Interviewer: What chemical problem does this site pose?

Designer: The target, an ArsR family transcriptional regulator from Limisphaerales, presents a largely helical surface where glutamates and an arginine lie among tryptophans, leucines and a proline. A binder has to cover greasy patches while accommodating the charges beside them. All structures and changes in binding here come from computation, not measurement.

Interviewer: The target sequence is: MHLEPHLLSCLDRLHPHLAREEVLTLEVNAWLSRPVTLTEVRRLLHRFEQQGWVVGVRAQAGHTLWKITSAGRAVLAEWELGL

The starting nanobody, numbered sequentially rather than by an antibody scheme, is: QVQLQESGGGLVQAGGSLRLSCAASGRTDSILSMGWYRQAPGKERELVATISFLERTRYADSVRGRFTIARDNAKNTVYLQMNSLNPEDTAVYYCNARVFNENTLKPDKYWGQGTQVTVSS

In silico complex, binder last:
């Protein structure tokens, strides 16, 4: 399964915009042969946040908006190109 | 968990062409990139070309314009079309795959056995 590279690449393409978890789930599912759930995406976003690759910003309505950090962009480049 | 099999090497005269193939098997759904490195006698192994899961390519300066890397996703196979070969291209060519490890979040590297390309003058 390619969820991890595809999720991080979705955030990279959206940079510098923040995105909702539901939007990220829809975007990543456009690339996957087996769809993933919102719960799976949320779980991975928190895992990426623990690494410092993404940041979550809590909106007043209680949902979380996500963006990639410069560290996350560097990691994606390393995964893809070996830098 | 990923096995790589190269083919297509051989002896060719200067100015000729060869097409290398590398077929991947195993956990191919986690491949981040595939590519080719080469090593001539007495030299370090050097990058030739790579293609990523986003279909972005990179080439060594010495092969740009002469070599083309392409991927057939249905077959999990990459090809290196080598045109305008010269004797300095003589080397063992190794297929490489960078495979995502969901436990470490870092790529694992896999190598093929190598295929000899010899360019005679």
């Amino acid at each position: 399964m390619h969820l991890e590279p595809h999720l991080l690449s979705c955030l990279d393409r959206l940079h510098p915009h923040l995105a909702r978890e539901e939007v990220l789930t829809l975007e990543v599912n456009a690339w996957l042969s087996r769809p993933v759930t919102l719960t799976e995406v949320r779980r991975l976003l928190h895992r990426f946040e623990q690494q410092g690759w993404v940041v979550g910003v809590r909106a007043q309505a209680g949902h979380t908006l996500w963006k990639i950090t410069s560290a996350g962009r560097a990691v994606l480049a390393e995964w893809e190109l070996g830098l | 968990q990923v096995q790589l099999q190269e083919s297509g090497g051989g002896l060719v005269q200067a100015g000729g062409s060869l097409r290398l193939s590398c077929a991947a098997s195993g956990r191919t759904d986690s491949i981040l990139s595939m590519g080719w490195y080469r090593q001539a006698p007495g030299k370090e192994r050097e990058l030739v070309a790579t293609i990523s899961f986003l279909e972005r390519t990179r080439y060594a300066d010495s092969v740009r314009g002469r070599f083309t890397i392409a991927r057939d996703n249905a077959k999990n196979t990459v090809y290196l079309q080598m045109n305008s070969l010269n004797p300095e291209d003589t080397a063992v060519y190794y297929c490489n795959a960078r495979v995502f490890n969901e436990n470490t979040l870092k790529p694992d590297k896999y190598w093929g056995q190598g295929t000899q390309v010899t360019v005679s003058s």

Each mutant is compared with the parent, the best design so far. What does F53I do in CDR2?

Designer: Predicted affinity is essentially unchanged, so the parent stays. Isoleucine keeps phenylalanine's contacts with the target's Pro5 and His6, exchanging Glu80 for Ser9. Neighbouring binder Leu54 also leaves Glu80 for other partners, and these trades may cancel out.

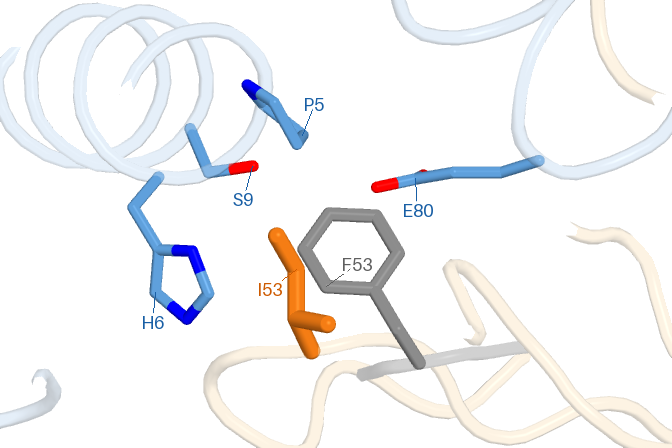
F53I near target Pro5, His6, Ser9 and Glu80, with the old side chain gray, the new one orange and the target blue. In every panel, a dashed line is a polar contact in that particular model; a bond that most other predictions lack is treated as absent in the text.

Interviewer: And S52R, next door?

Designer: It ranks far worse. The binder's Ser52 hydrogen-bonds to the target's Glu80, whereas the mutant cannot be placed reliably. Arginine's charge looks suitable, but its length probably does not fit.

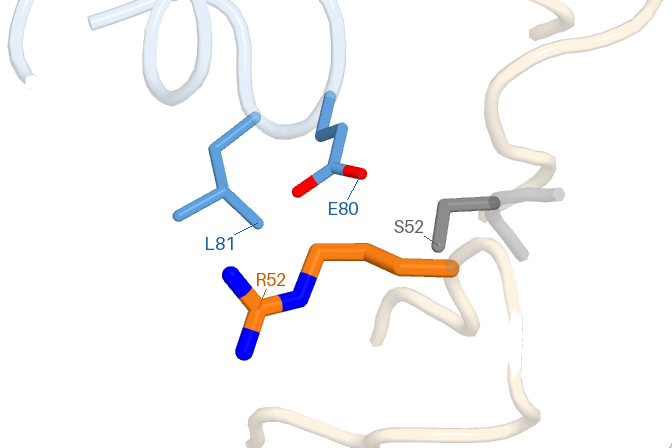
S52R beside target Glu80 and Leu81.

Interviewer: What about R56D, also in CDR2?

Designer: The predicted effect is strongly negative. The binder's Arg56 forms a salt bridge with the target's Glu80. Aspartate leaves no dependable model of the complex, plausibly because attraction turns into repulsion.

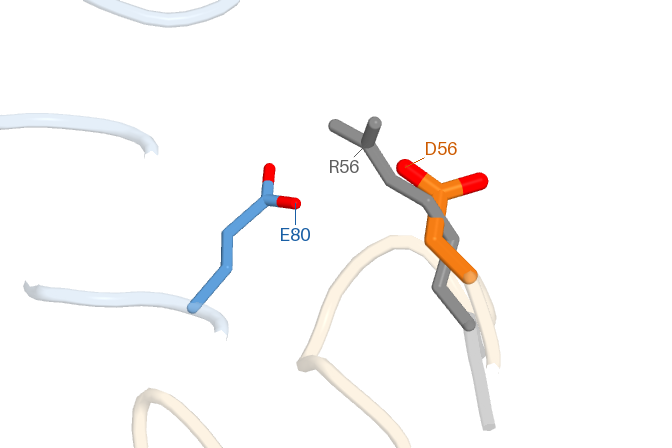
R56D with target Glu80.

Interviewer: Further along that loop, how does R58M fare?

Designer: It ranks level with the parent and is not kept. Arginine only grazes the target's Leu81 and Leu83. Methionine settles against Leu81, a reasonable hydrophobic pairing that brings no evident benefit.

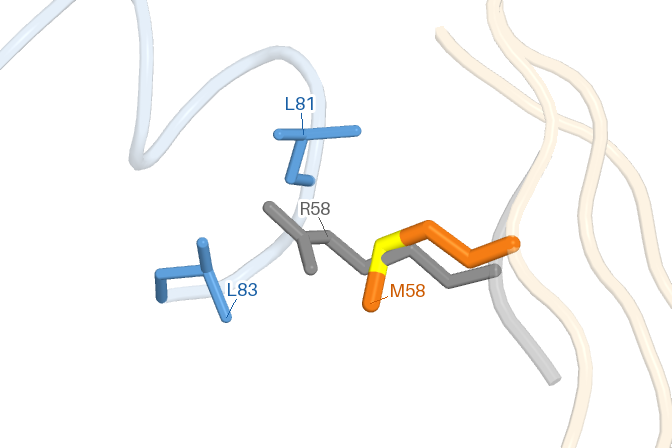
R58M near target Leu81 and Leu83.

Interviewer: In CDR3, what happens with L105P?

Designer: The modelled interface deteriorates. The binder's Leu105 lies against the target's Arg47, Gln51 and Trp53, and its backbone hydrogen-bonds to Trp79. Proline merely brushes Trp79. Its shorter reach and lack of a backbone NH could both contribute.

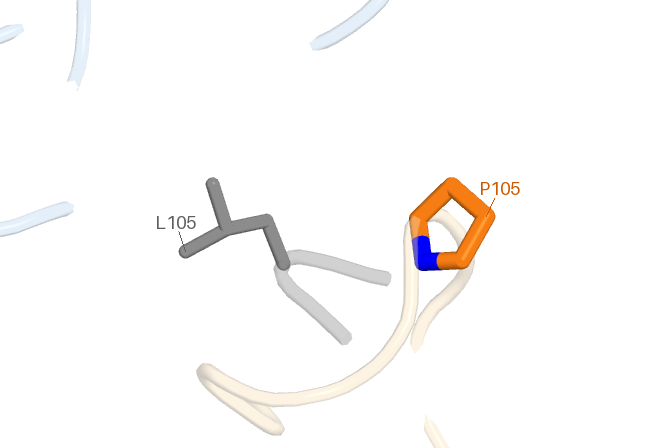
L105P, with the old binder laid onto the new pose and no target residue close enough to draw.

Interviewer: What does F100L do in the same loop?

Designer: Predicted affinity increases greatly, and this mutant becomes the parent. Phenylalanine contacts the target's Glu4, Pro5 and Trp79; leucine keeps Glu4 and Trp79. Elsewhere, binder Ser30 gains a hydrogen bond to target Glu4, binder Arg58 gains one to the target's Leu81 backbone, and framework Leu47 meets target Leu83. Binder Leu105 and Pro107 lose their links to Trp79. The smaller side chain may let the whole nanobody seat better.

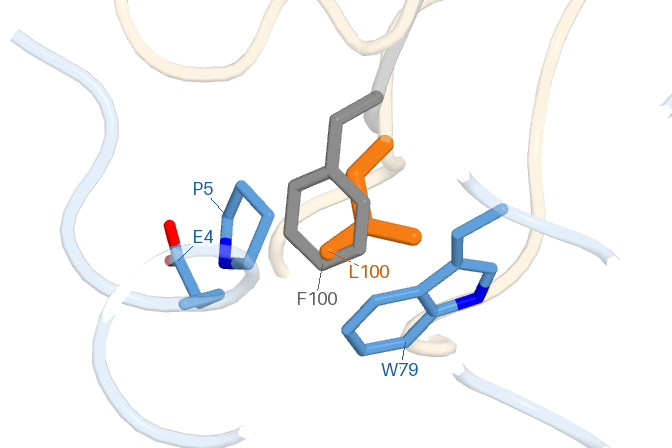
F100L among target Glu4, Pro5 and Trp79.

Interviewer: On that parent, what about L105S?

Designer: It is predicted to weaken binding severely. Leucine now rests against the target's Arg47, Phe48 and Trp53, while serine contacts Val75 instead. The binder's backbone hydrogen bonds to Arg47 also disappear, suggesting that leucine's hydrophobic bulk holds this stretch of CDR3 in place.

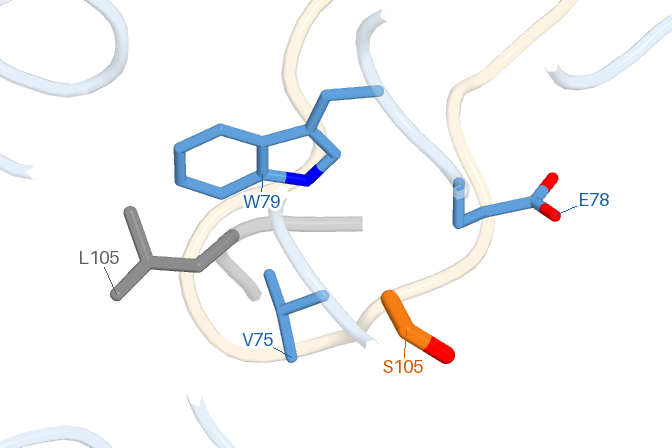
L105S with target Val75, Glu78 and Trp79, the old binder laid onto the new pose.

Interviewer: Over in CDR1, how does L32V do?

Designer: It ranks much worse. The binder's Leu32 nestles against the target's Pro5 and Trp79, and with valine the complex becomes uncertain. Valine is hydrophobic too, but branches close to the backbone and may not fill the same space.

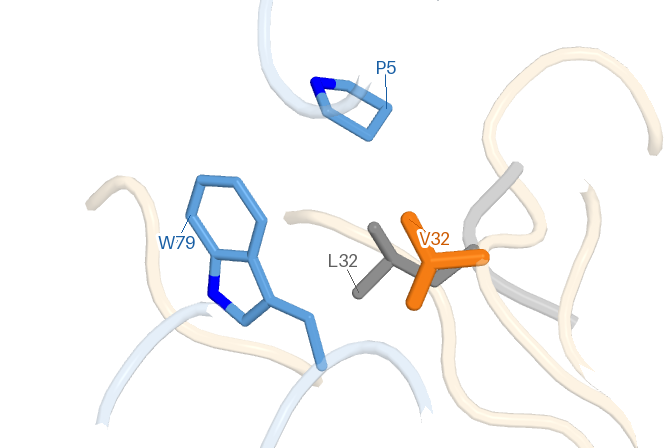
L32V near target Pro5 and Trp79.

Interviewer: Back in CDR2, what about S52N?

Designer: The modelled interface improves, giving a new parent with F100L/S52N. Serine hydrogen-bonds to the target's Glu80 side chain, whereas asparagine bonds to that residue's backbone. Binder Phe53 gains contact with target Trp79, although binder Arg98 loses hydrogen bonds to the target's Glu78 and Trp79 backbone. A compact amide seems to offer useful reach without arginine's bulk.

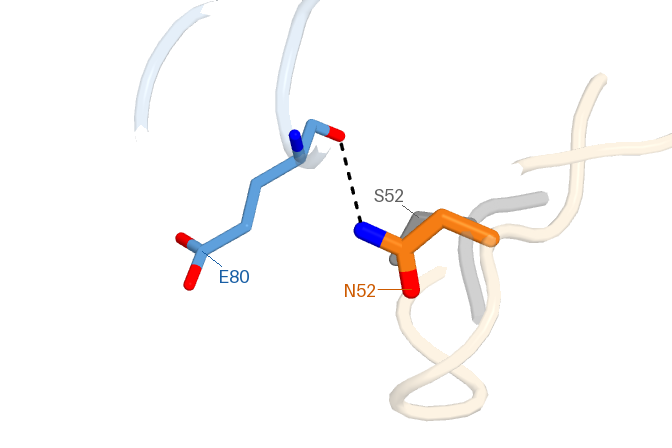
S52N with target Glu80.

Interviewer: What does E102G do in CDR3?

Designer: The predicted effect is neutral, and the parent stands. Both glutamate and glycine hydrogen-bond to the target's Arg47 through their backbone, which may be why the side chain is dispensable.

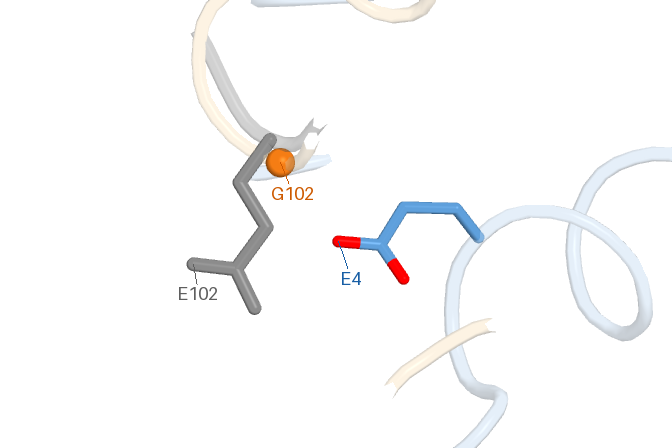
E102G near target Glu4.

Interviewer: And R98G, near the start of that loop?

Designer: Predicted affinity decreases sharply. The binder's Arg98 forms a salt bridge with the target's Glu78, hydrogen-bonds to the Gly82 backbone and lies along Gly82 and Leu83. Glycine retains only a faint touch on Gly82, and binder Leu47 and Arg58 also lose their hold on the target's tail. Arginine apparently supplies both charge and reach.

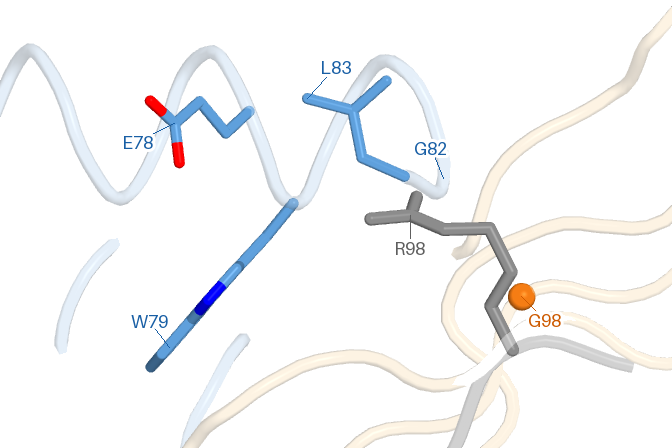
R98G with target Glu78, Trp79, Gly82 and Leu83.

Interviewer: At the loop's other end, what about K109N?

Designer: The modelled interface deteriorates badly. Lysine hydrogen-bonds to the backbone of Leu83, the target's last residue. Asparagine makes no lasting contact, and framework Leu47 loses Leu83 too. A long, positive side chain probably suits a chain end, which can carry a negative charge.

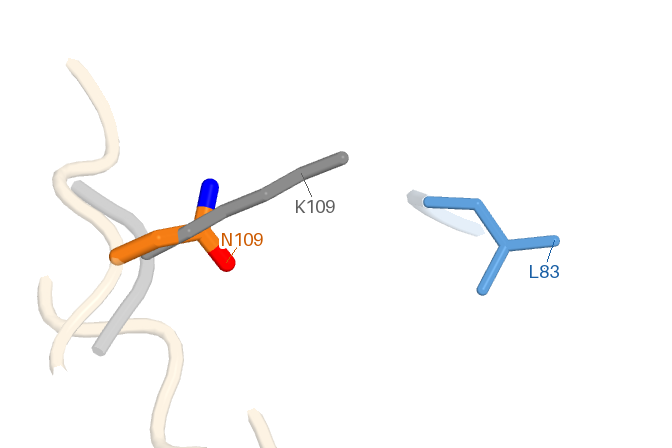
K109N near target Leu83.

Interviewer: How does L32Y fare in CDR1?

Designer: It ranks far below the parent. Tyrosine keeps leucine's partners, the target's Pro5 and Trp79, adding contact with Glu80 and a hydrogen bond to the Trp79 backbone. But the nanobody shifts, breaking the bonds from binder Ser30 to target Glu4 and binder Asn52 to target Glu80. The ring seems to fit only by displacing the binder.

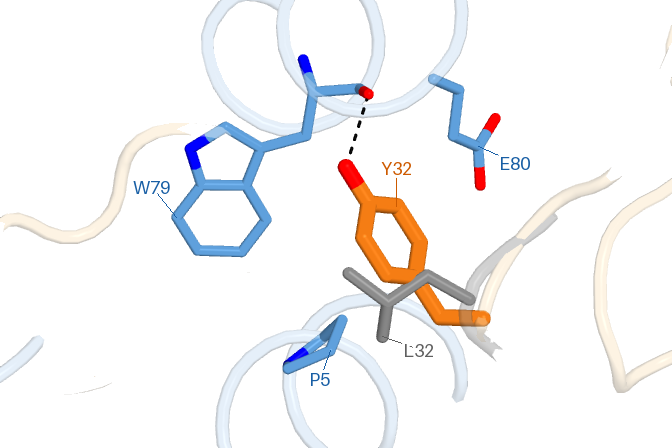
L32Y with target Pro5, Trp79 and Glu80, the old binder laid onto the new pose.

Interviewer: What about N103E in CDR3?

Designer: Predicted affinity hardly moves, so it is not carried forward. Glutamate preserves asparagine's backbone hydrogen bond to the target's Arg47, but no salt bridge appears despite the opposite charges.

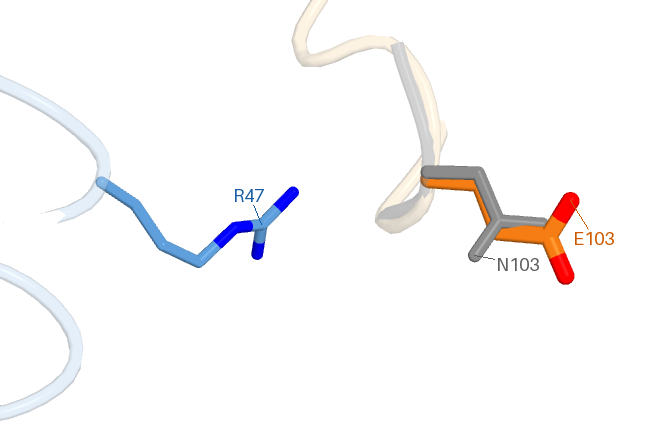
N103E beside target Arg47.

Interviewer: And L32M in CDR1?

Designer: The predicted effect is heavily negative. Leucine's fit against the target's Pro5 and Trp79 gives way to a complex with no trustworthy arrangement. Methionine is similar in size but unbranched, so with valine and tyrosine in mind, shape appears to matter as well as hydrophobicity.

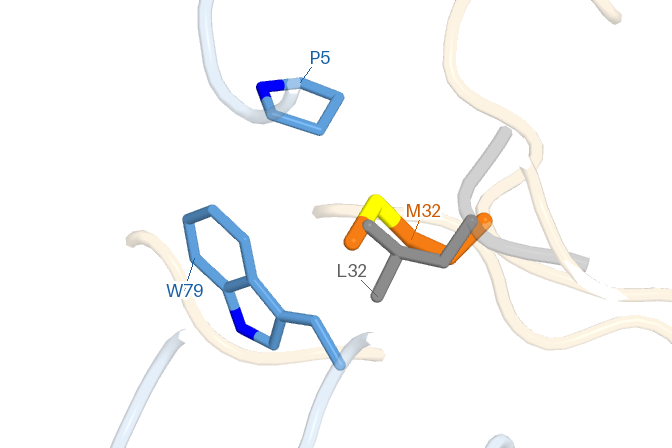
L32M near target Pro5 and Trp79.

Interviewer: Nearby, what does S30G do?

Designer: It is predicted to strengthen binding, and joins the parent. Serine hydrogen-bonds to the target's Glu4 and, through its backbone, to His2; glycine only skims Glu4. However, binder Arg27 gains a salt bridge with Glu4, despite also approaching the target's positive Arg47, and binder Asp29 pairs backbone to backbone with target Leu3. Glycine's flexibility may allow CDR1 to rearrange this way.

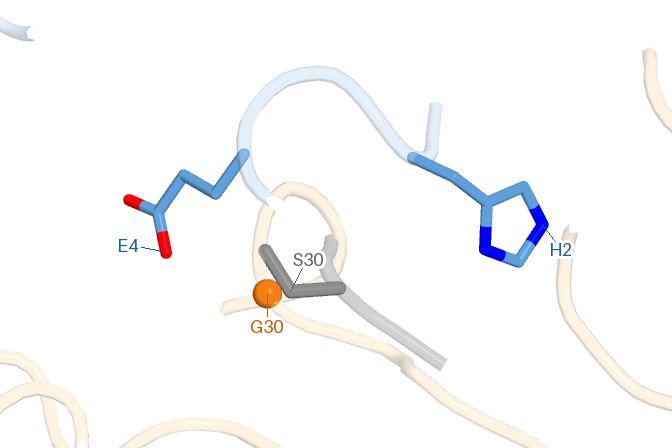
S30G with target His2 and Glu4.

Interviewer: How does L32Y do with that glycine present?

Designer: It ranks much worse here too. Tyrosine again adds the target's Glu80 and Trp79 backbone to leucine's contacts, and again the nanobody moves. The new interactions of binder Arg27 and Asp29 vanish, so a more flexible loop does not seem to accommodate the ring.

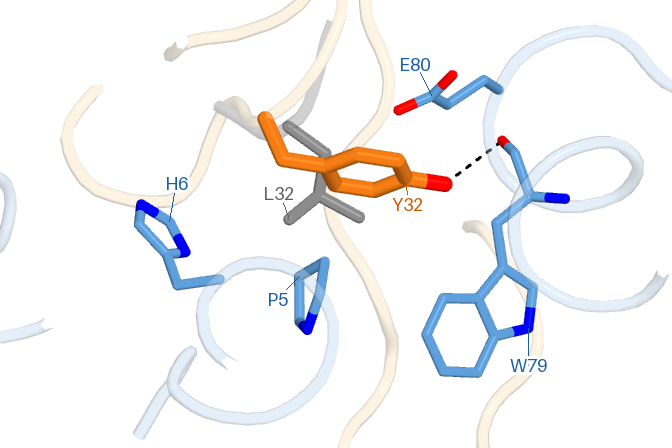
L32Y with target Pro5, His6, Trp79 and Glu80, the old binder laid onto the new pose.

Interviewer: What about L105Y in CDR3?

Designer: Predicted affinity decreases steeply. Leucine contacts the target's Arg47, Phe48 and Trp53. Tyrosine keeps Phe48 and Trp53, adds Gln51, and hydrogen-bonds to Arg47 and, through its backbone, Trp79. Those local contacts do not explain the decline, but binder Arg27 and Asp29 lose their links to target Glu4 and Leu3, so the larger ring may disturb CDR1's fit.

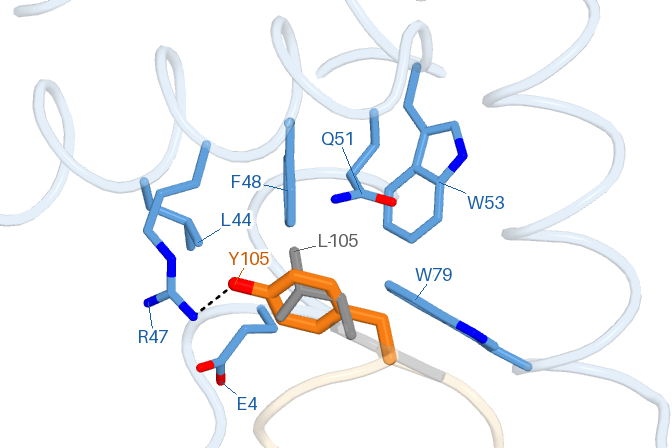
L105Y among target Arg47, Phe48, Gln51, Trp53 and Trp79.

Interviewer: Which design comes out best overall?

Designer: S30G/S52N/F100L, which ranks far better than the start and has a confidently predicted interface. Its sequence is: QVQLQESGGGLVQAGGSLRLSCAASGRTDGILSMGWYRQAPGKERELVATINFLERTRYADSVRGRFTIARDNAKNTVYLQMNSLNPEDTAVYYCNARVLNENTLKPDKYWGQGTQVTVSS

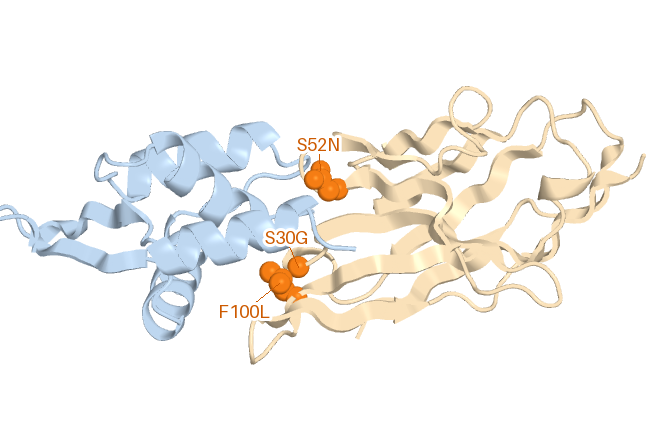
The final complex, with the target pale blue, the binder pale orange and the side chains at S30G/S52N/F100L as orange spheres.

Interviewer: So what does this target want from a binder?

Designer: The predictions favor moderately sized hydrophobic side chains: binder Leu32 against target Pro5 and Trp79, binder Leu100 against Trp79, and binder Leu105 against target Arg47, Phe48 and Trp53.

Around these, they favor long, positive side chains, with binder Arg56 at target Glu80, binder Arg98 at target Glu78, and binder Lys109 at the target's chain end. A compact Asn52 on the binder reaches the Glu80 backbone, while Gly30 appears to let CDR1 engage the target's Leu3 and Glu4. Binder positions 53, 58, 102 and 103 tolerate the substitutions tried.

They disfavor shortening or reversing those positive side chains, putting a long arginine at binder position 52, and replacing binder Leu32 or Leu105, even when the replacement makes extra contacts of its own.